Biochemist: The target is ThiS, a thiamine biosynthesis protein from Chloroflexota: MIKIVINGLEQEMPEATTVKSYLDEMGFVGNYVAVAINGNIIDRKSFPEICFSNNDIVEIVRPVGGG

The starting nanobody, numbered sequentially along its chain, is: QVQLVESGGGLVQAGGSLRLSCAASGRTFRIIAMGWFRQAQGKEREFVATITVGLGITYYTNSVKGRFTISRDDATNTVYLQMNSLKPEDTAIYYCAAAEATDDLIETIFVPYDYWGQGTQVTVSS

Co-folded model of the target and the binder:
């Protein structure tokens, strides 16, 4: 289990949890959200490949003005 | 519909342990999270812990971190709350709850819970 903070909320999840798997689990519409890990914006094409690491600080937001 | 049945409550001395169980039955295929809430006499119901059905992502309220552990058995659709190092302040009715998948974005594990058990009393004596 790893501990991460997503949108200010500390939570625990299995090691090797991908950005895509998290978004699918939590009901986010992956095509319409932006993800930053430790201040670095993640390319949507990388969501299935990038895993969270212990102590990551993550922001998941809907893009403003883009529709 | 989904039915939730809690068990495992009771009277325990401070410092003791209890394990609560909650079995879910019915049309459970849409359930995405299960959790525990509690309500002490004269207070509003408060969140305790939640776990997601797929990945098992967990979140705890601060007052129980390190003492309580939520877990789930996929085969039986049963969620557990292991409560260690119990304090008199943990005295409450404990409710199991379950949330369905919706079309709406879920931005926090505090999503509206759709189904609730009848509750089980936990009493911690000093």
């Amino acid at each position: 289990m790893i501990k991460i903070v997503i949108n200010g909320l500390e939570q625990e999840m299995p090691e090797a949890t991908t950005v895509k798997s998290y978004l699918d689990e939590m009901g986010f519409v992956g095509n319409y959200v932006a993800v930053a890990i430790n201040g670095n914006i993640i390319d949507r094409k990388s969501f299935p490949e990038i895993c969270f690491s212990n102590n990551d600080i993550v922001e998941i937001v809907r893009p403003v003005g883009g529709g | 519909q989904v039915q939730l049945v809690e068990s495992g409550g009771g009277l325990v001395q401070a410092g003791g342990s209890l394990r609560l169980s909650c079995a879910a039955s019915g049309r459970t295929f849409r359930i995405i999270a299960m959790g525990w809430f509690r309500q002490a006499q004269g207070k509003e119901r408060e969140f305790v812990a939640t776990i997601t059905v797929g990945l098992g992502i967990t979140y705890y309220t601060n007052s129980v971190k390190g003492r309580f552990t939520i877990s789930r058995d996929d085969a039986t659709n049963t969620v557990y709350l292991q409560m260690n190092s119990l304090k008199p302040e943990d005295t409450a009715i404990y409710y199991c709850a379950a949330a369905e998948a919706t079309d709406d974005l879920i931005e926090t594990i505090f999503v509206p819970y759709d189904y609730w058990g009848q509750g089980t009393q936990v009493t911690v004596s000093s």

Where do they meet?

Structural biologist: The site spans a ThiS strand from Leu9 to Met13, a helix bearing Ser21, Tyr22, Glu25 and Met26, and nearby loops. The nanobody's CDR2 touches both strand and helix, CDR3 reaches Leu9, Met26, Phe28 and Arg62, and framework Lys65 forms a salt bridge with Glu10. All structures and binding effects here are computed, not measured, and may be mistaken.

Biochemist: What happens if the nanobody's Ile57 goes to Lys?

Structural biologist: That is predicted to destabilize the complex severely. Ile57, in CDR2, rests against the target's Gln11, Met13, Tyr22 and Met26, whereas the mutant has no reliable binding position. Burying a charge in this largely nonpolar patch is probably costly.

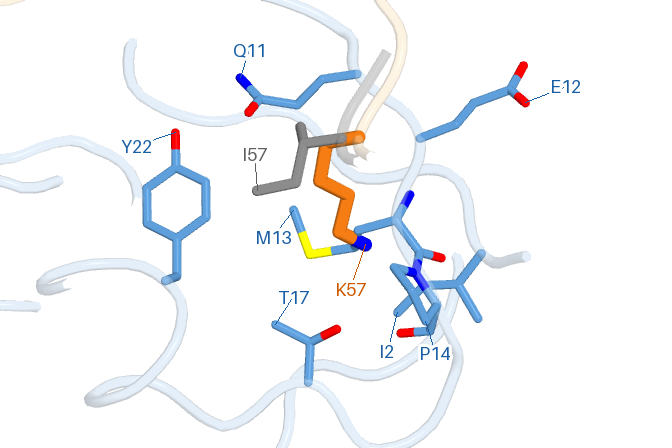
Ile57 to Lys, overlaid on the earlier pose near target Gln11, Met13 and Tyr22, with the old side chain gray, the new one orange and target residues blue. Dashes in these pictures mark polar contacts in a single prediction; a bond that most other predictions lack is treated as absent in the text.

Biochemist: And Ile57 to His?

Structural biologist: It is predicted to be very harmful, with no convincing placement on ThiS. A flat, polar ring seems a poor substitute for branched hydrocarbon between the target's methionines.

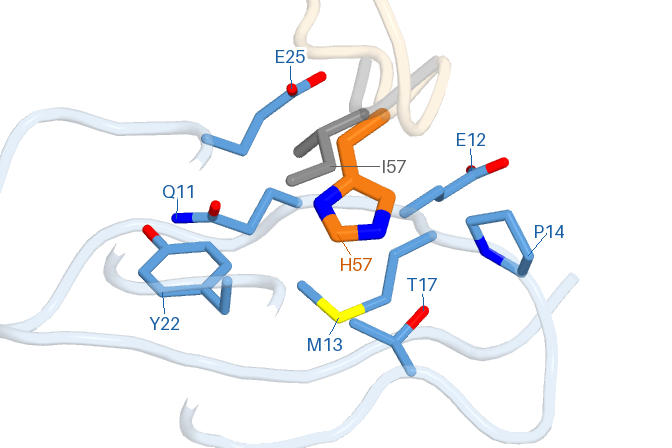
Ile57 to His, overlaid on the earlier pose near target Gln11, Met13 and Tyr22.

Biochemist: What about Gly56 to Gln, also in CDR2?

Structural biologist: The replacement is predicted to be harmless, but no improvement. Like glycine, glutamine only grazes the target's Met1, Glu12 and Glu25. Nanobody Tyr59 gains packing and a hydrogen bond with target Gln11, without evident benefit. The parent sequence, meaning the best so far, keeps Gly56.

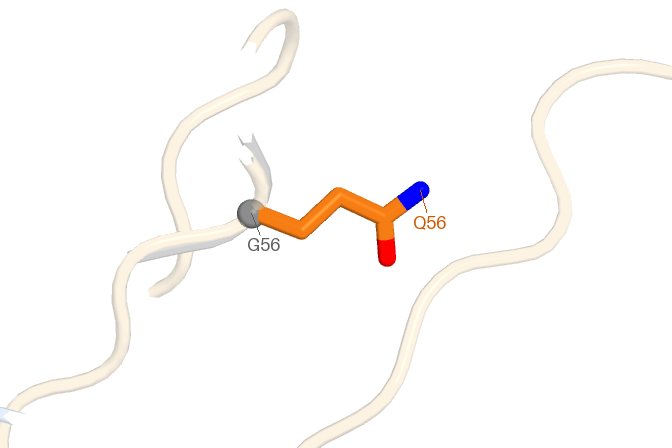
Gly56 to Gln, with no target residue close enough to draw.

Biochemist: Suppose Leu55 goes to Met and Thr58 to Asp.

Structural biologist: Together they are predicted to destabilize the complex greatly. In the parent's CDR2, Leu55 lies against target Ser21 and Glu25, and Thr58 makes a backbone-to-backbone hydrogen bond with target Glu12. The mutant finds no dependable fit. Aspartate might repel Glu12, but either replacement could be responsible.

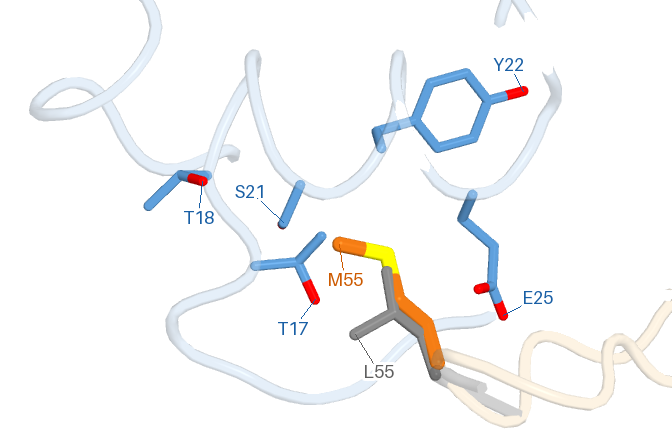
Leu55 to Met, overlaid on the earlier pose near target Ser21, Tyr22 and Glu25.

Biochemist: How does Gly56 to Asn fare alongside Ile57 to Lys?

Structural biologist: The pair is predicted to be very harmful, leaving the binding arrangement unresolved. Lys57 alone does the same, so this says little about Asn56.

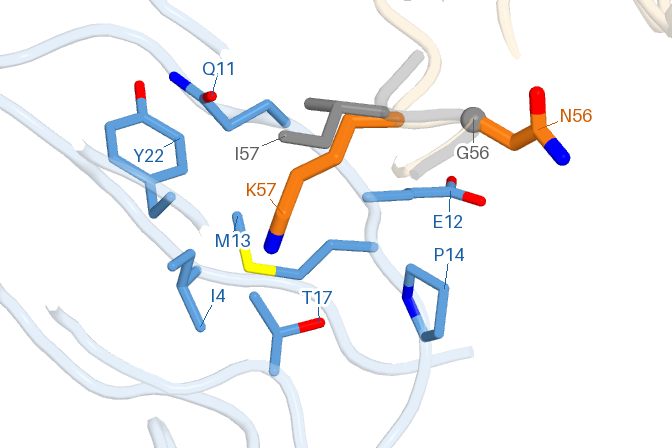
Ile57 to Lys and Gly56 to Asn, overlaid on the earlier pose near target Gln11, Met13 and Tyr22.

Biochemist: What does Ile57 to Tyr do?

Structural biologist: It is predicted to destabilize the complex sharply, and no credible pose emerges. Tyrosine offers plenty of nonpolar surface, so the patch around target Met13 and Tyr22 apparently demands a compact shape too.

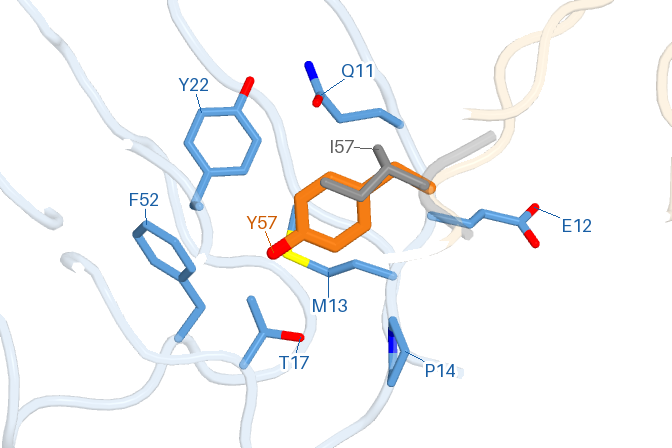
Ile57 to Tyr, overlaid on the earlier pose near target Gln11, Met13 and Tyr22.

Biochemist: And Thr58 to Phe?

Structural biologist: This mutant is predicted to be very harmful and cannot be placed with confidence. Phenylalanine could in principle keep the backbone bond to target Glu12, but its ring may disturb the local fit.

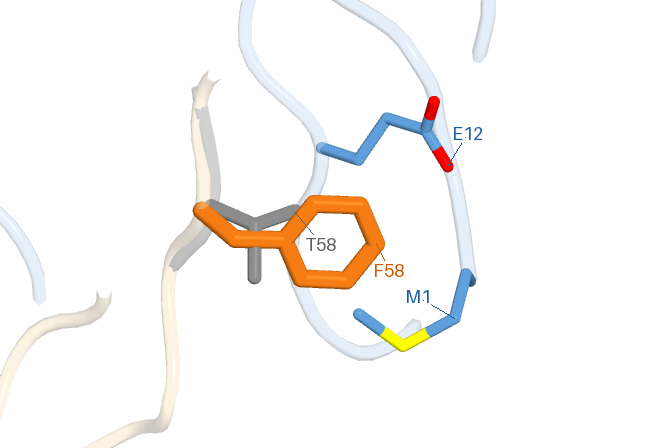
Thr58 to Phe, beside target Met1 and Glu12.

Biochemist: In CDR1, what about Ile32 to Phe?

Structural biologist: That is predicted to stabilize the complex. Ile32 has no lasting contact with ThiS, while phenylalanine settles against the target's Glu25 and Met26. The longer side chain probably bridges a gap to the helix, and aromatic rings pair well with methionine. Phe32 joins the parent sequence.

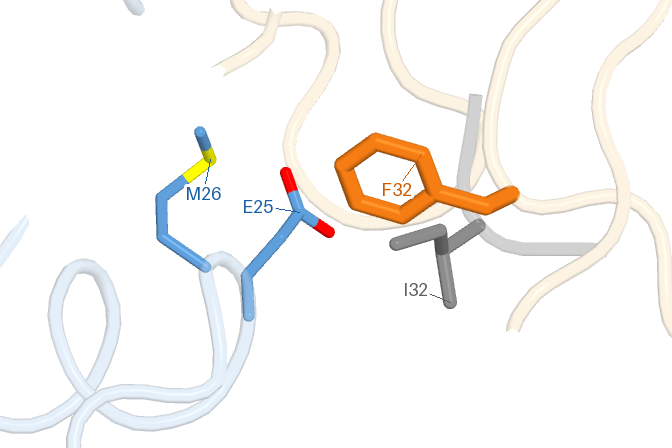
Ile32 to Phe, beside target Glu25 and Met26.

Biochemist: How about Thr52 to Asn, in CDR2?

Structural biologist: The replacement is predicted to be very harmful. Thr52 hydrogen-bonds to target Glu25, and with asparagine the pose becomes uncertain. An amide can also donate hydrogen bonds, so the hydroxyl's exact reach probably matters.

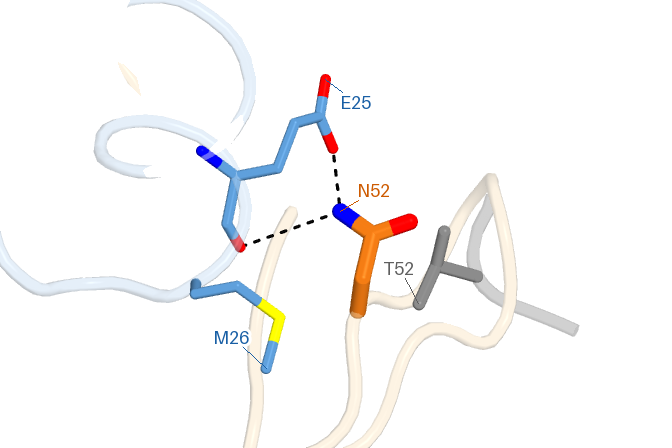
Thr52 to Asn, beside target Glu25 and Met26.

Biochemist: What comes of Thr58 to Arg with Ile106 to Leu?

Structural biologist: The combination is predicted to be helpful. Arg58 keeps the backbone bond to target Glu12 and adds packing against Met1; its positive charge may also suit this acidic strand. In CDR3, Ile106 skims the target's Met26, Gly27 and Phe28, and leucine skims just Met26 and Gly27. Neither replacement can be credited alone, and both enter the parent sequence.

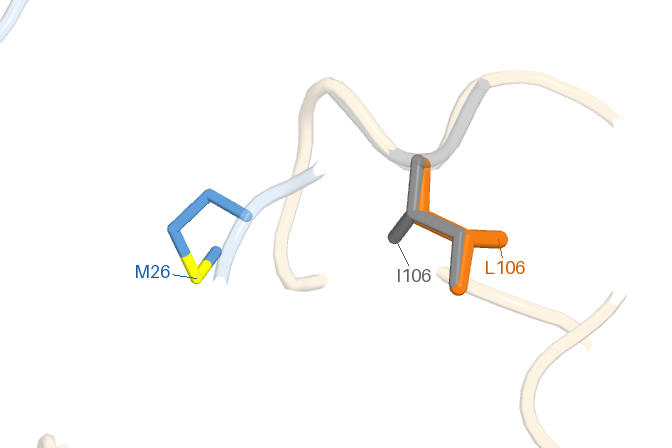
Ile106 to Leu, beside target Met26.

Biochemist: Then Arg58 to Trp?

Structural biologist: It is predicted to destabilize the complex greatly. Arginine's contacts with target Met1 and Glu12 give way to an ill-defined pose. Taken with phenylalanine, this suggests that the position accepts a long, flexible chain more readily than a rigid ring.

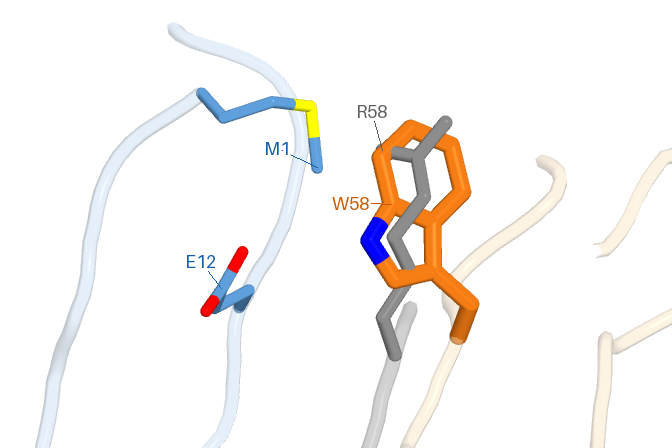
Arg58 to Trp, beside target Met1 and Glu12.

Biochemist: What about Tyr59 to Met, in CDR2?

Structural biologist: That is predicted to be harmful, though less drastically. Tyr59 now only brushes the target's Leu9 and Glu10, while methionine packs against Leu9 and Gln11. Closer contact does not explain the setback, and tyrosine stays.

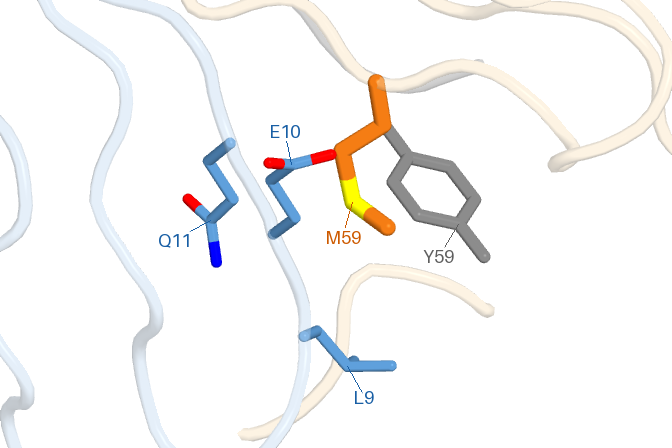
Tyr59 to Met, beside target Leu9, Glu10 and Gln11.

Biochemist: And Ile57 to His with Leu105 to Pro?

Structural biologist: These are predicted to destabilize the complex severely. In the parent, Ile57 sits against target Gln11, Tyr22 and Met26, and CDR3's Leu105 lightly touches Gly27, Val29 and Arg62. The mutant has no trustworthy pose, but His57 alone has that effect, so proline's part is unknown.

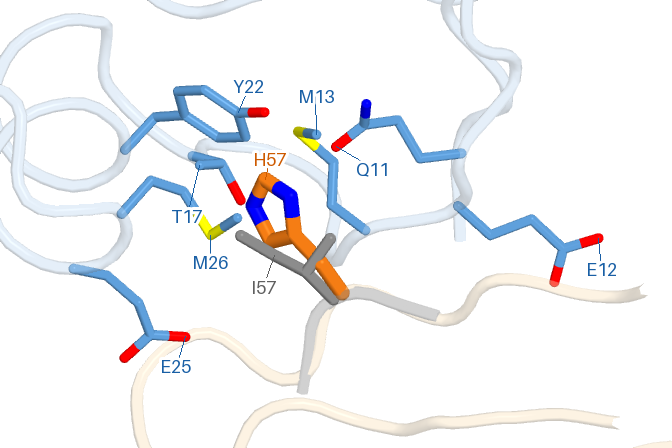
Ile57 to His, overlaid on the earlier pose near target Gln11, Tyr22 and Met26.

Biochemist: What happens with Leu55 to Tyr?

Structural biologist: It is predicted to be very harmful. Besides packing on target Ser21 and Glu25, Leu55 hydrogen-bonds to Glu25 through its backbone. Tyrosine yields no settled arrangement, perhaps because its ring pushes the loop off the helix.

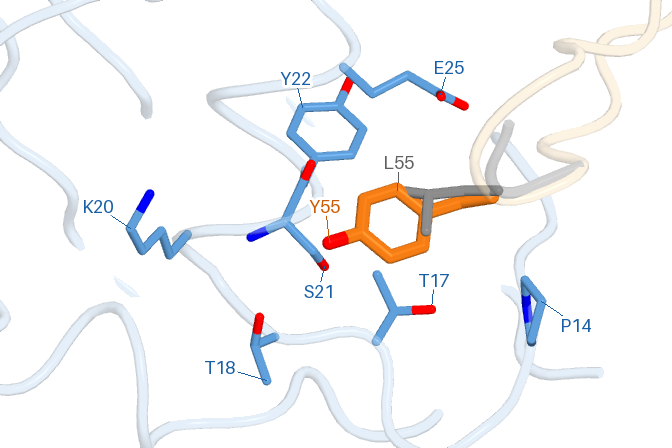
Leu55 to Tyr, overlaid on the earlier pose near target Thr17, Ser21 and Glu25.

Biochemist: And Leu55 to Phe?

Structural biologist: This too is predicted to destabilize the complex sharply, with the pose again in doubt. Lacking the hydroxyl brings no rescue, which points to the ring's bulk or shape.

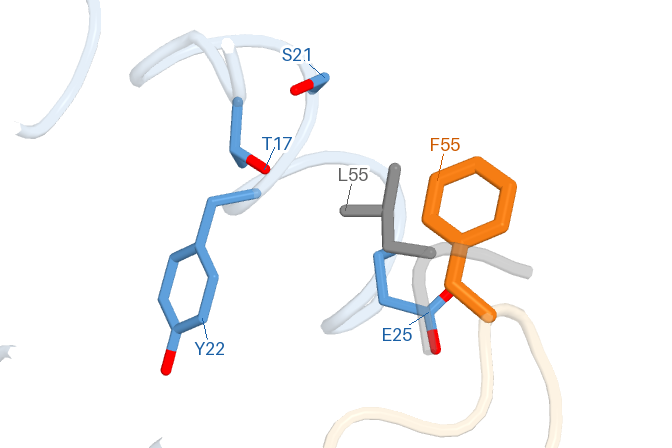
Leu55 to Phe, beside target Ser21, Tyr22 and Glu25.

Biochemist: Consider Leu55 to Lys with Tyr59 to Asn.

Structural biologist: The pair is predicted to be very harmful. Lysine might seem suited to target Glu25, yet no reliable complex emerges. Losing leucine's fit on the helix, tyrosine's ring near target Leu9, or both could be the cause.

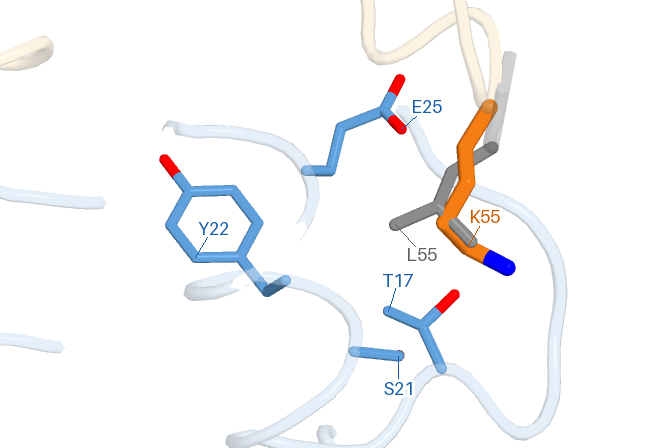
Leu55 to Lys, beside target Ser21, Tyr22 and Glu25.

Biochemist: What about Gly56 to Trp with Leu106 to Ser?

Structural biologist: They are predicted to destabilize the complex. Like glycine, Trp56 makes only glancing contact, now with the target's Met1, Glu12, Met13 and Pro14. Ser106 trades leucine's light nonpolar touch for a hydrogen bond to the backbone of target Met26. That bond may not repay the loss, or tryptophan may strain CDR2.

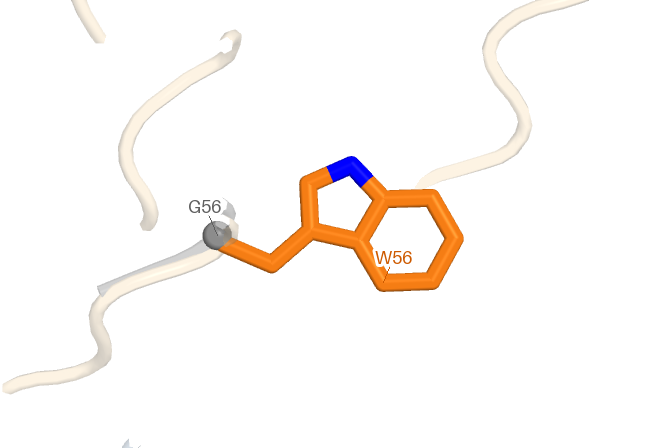
Gly56 to Trp, with no target residue close enough to draw.

Biochemist: And Asp104 to Pro, in CDR3?

Structural biologist: That is predicted to be helpful, and it is kept. Neither residue contacts ThiS consistently, but neighboring Leu105 now packs against the target's Met26 and Gly27. Proline may hold the loop in a favorable shape, and removing a negative charge could help against an acidic target.

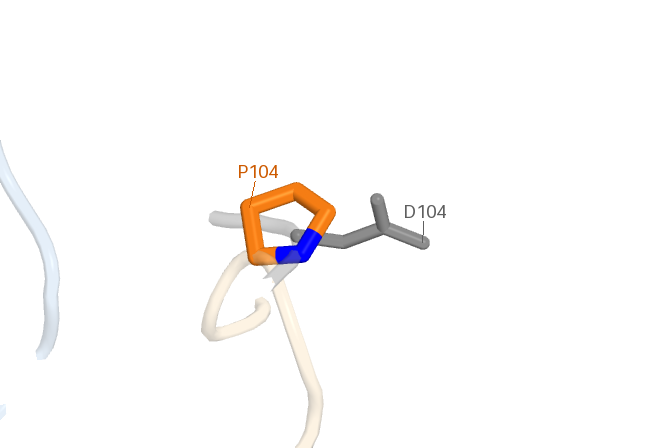
Asp104 to Pro, with no target residue close enough to draw.

Biochemist: Which sequence comes out best overall?

Structural biologist: The one combining Ile32 to Phe, Thr58 to Arg, Asp104 to Pro and Ile106 to Leu. It is predicted to bind much better than the start, although its modelled interface is only moderately certain: QVQLVESGGGLVQAGGSLRLSCAASGRTFRIFAMGWFRQAQGKEREFVATITVGLGIRYYTNSVKGRFTISRDDATNTVYLQMNSLKPEDTAIYYCAAAEATDPLLETIFVPYDYWGQGTQVTVSS

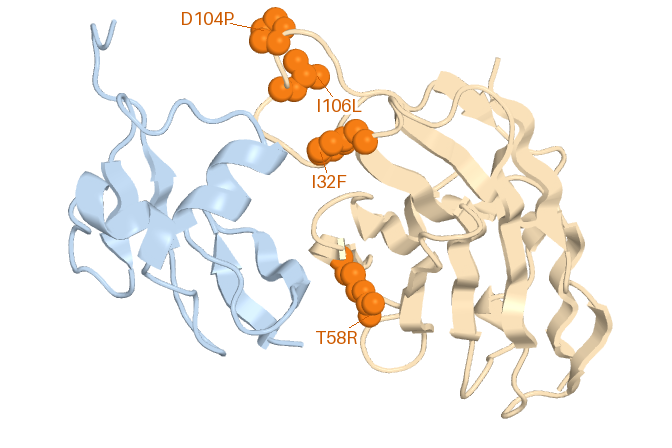
The whole final complex, with ThiS pale blue, the nanobody pale orange and side chains that differ from the start as orange spheres.

Biochemist: So what does ThiS want from a binder?

Structural biologist: The predictions favor a closely fitted CDR2. Target Glu25 takes hydrogen bonds from Thr52's small hydroxyl side chain and the backbones of Gly54 and Leu55. Branched aliphatic residues suit position 55, against the helix, and position 57, against Gln11, Met13 and Tyr22. Along the target's strand, Arg58 bonds to the Glu12 backbone, Tyr59 covers Leu9, and Lys65 pairs with Glu10.

Around target Met26, they favor nonpolar packing from aromatic Phe32 and from Leu105, with proline at 104. Nanobody Glu107 bonds to the Met26 backbone, packs against Phe28 and forms a salt bridge with Arg62, while Phe110 meets Leu9, though neither nanobody position is varied here.

They disfavor aromatic rings at nanobody positions 55, 57 and 58, lysine at 57, asparagine at 52 and methionine at 59. Position 56 tolerates glutamine without a predicted gain.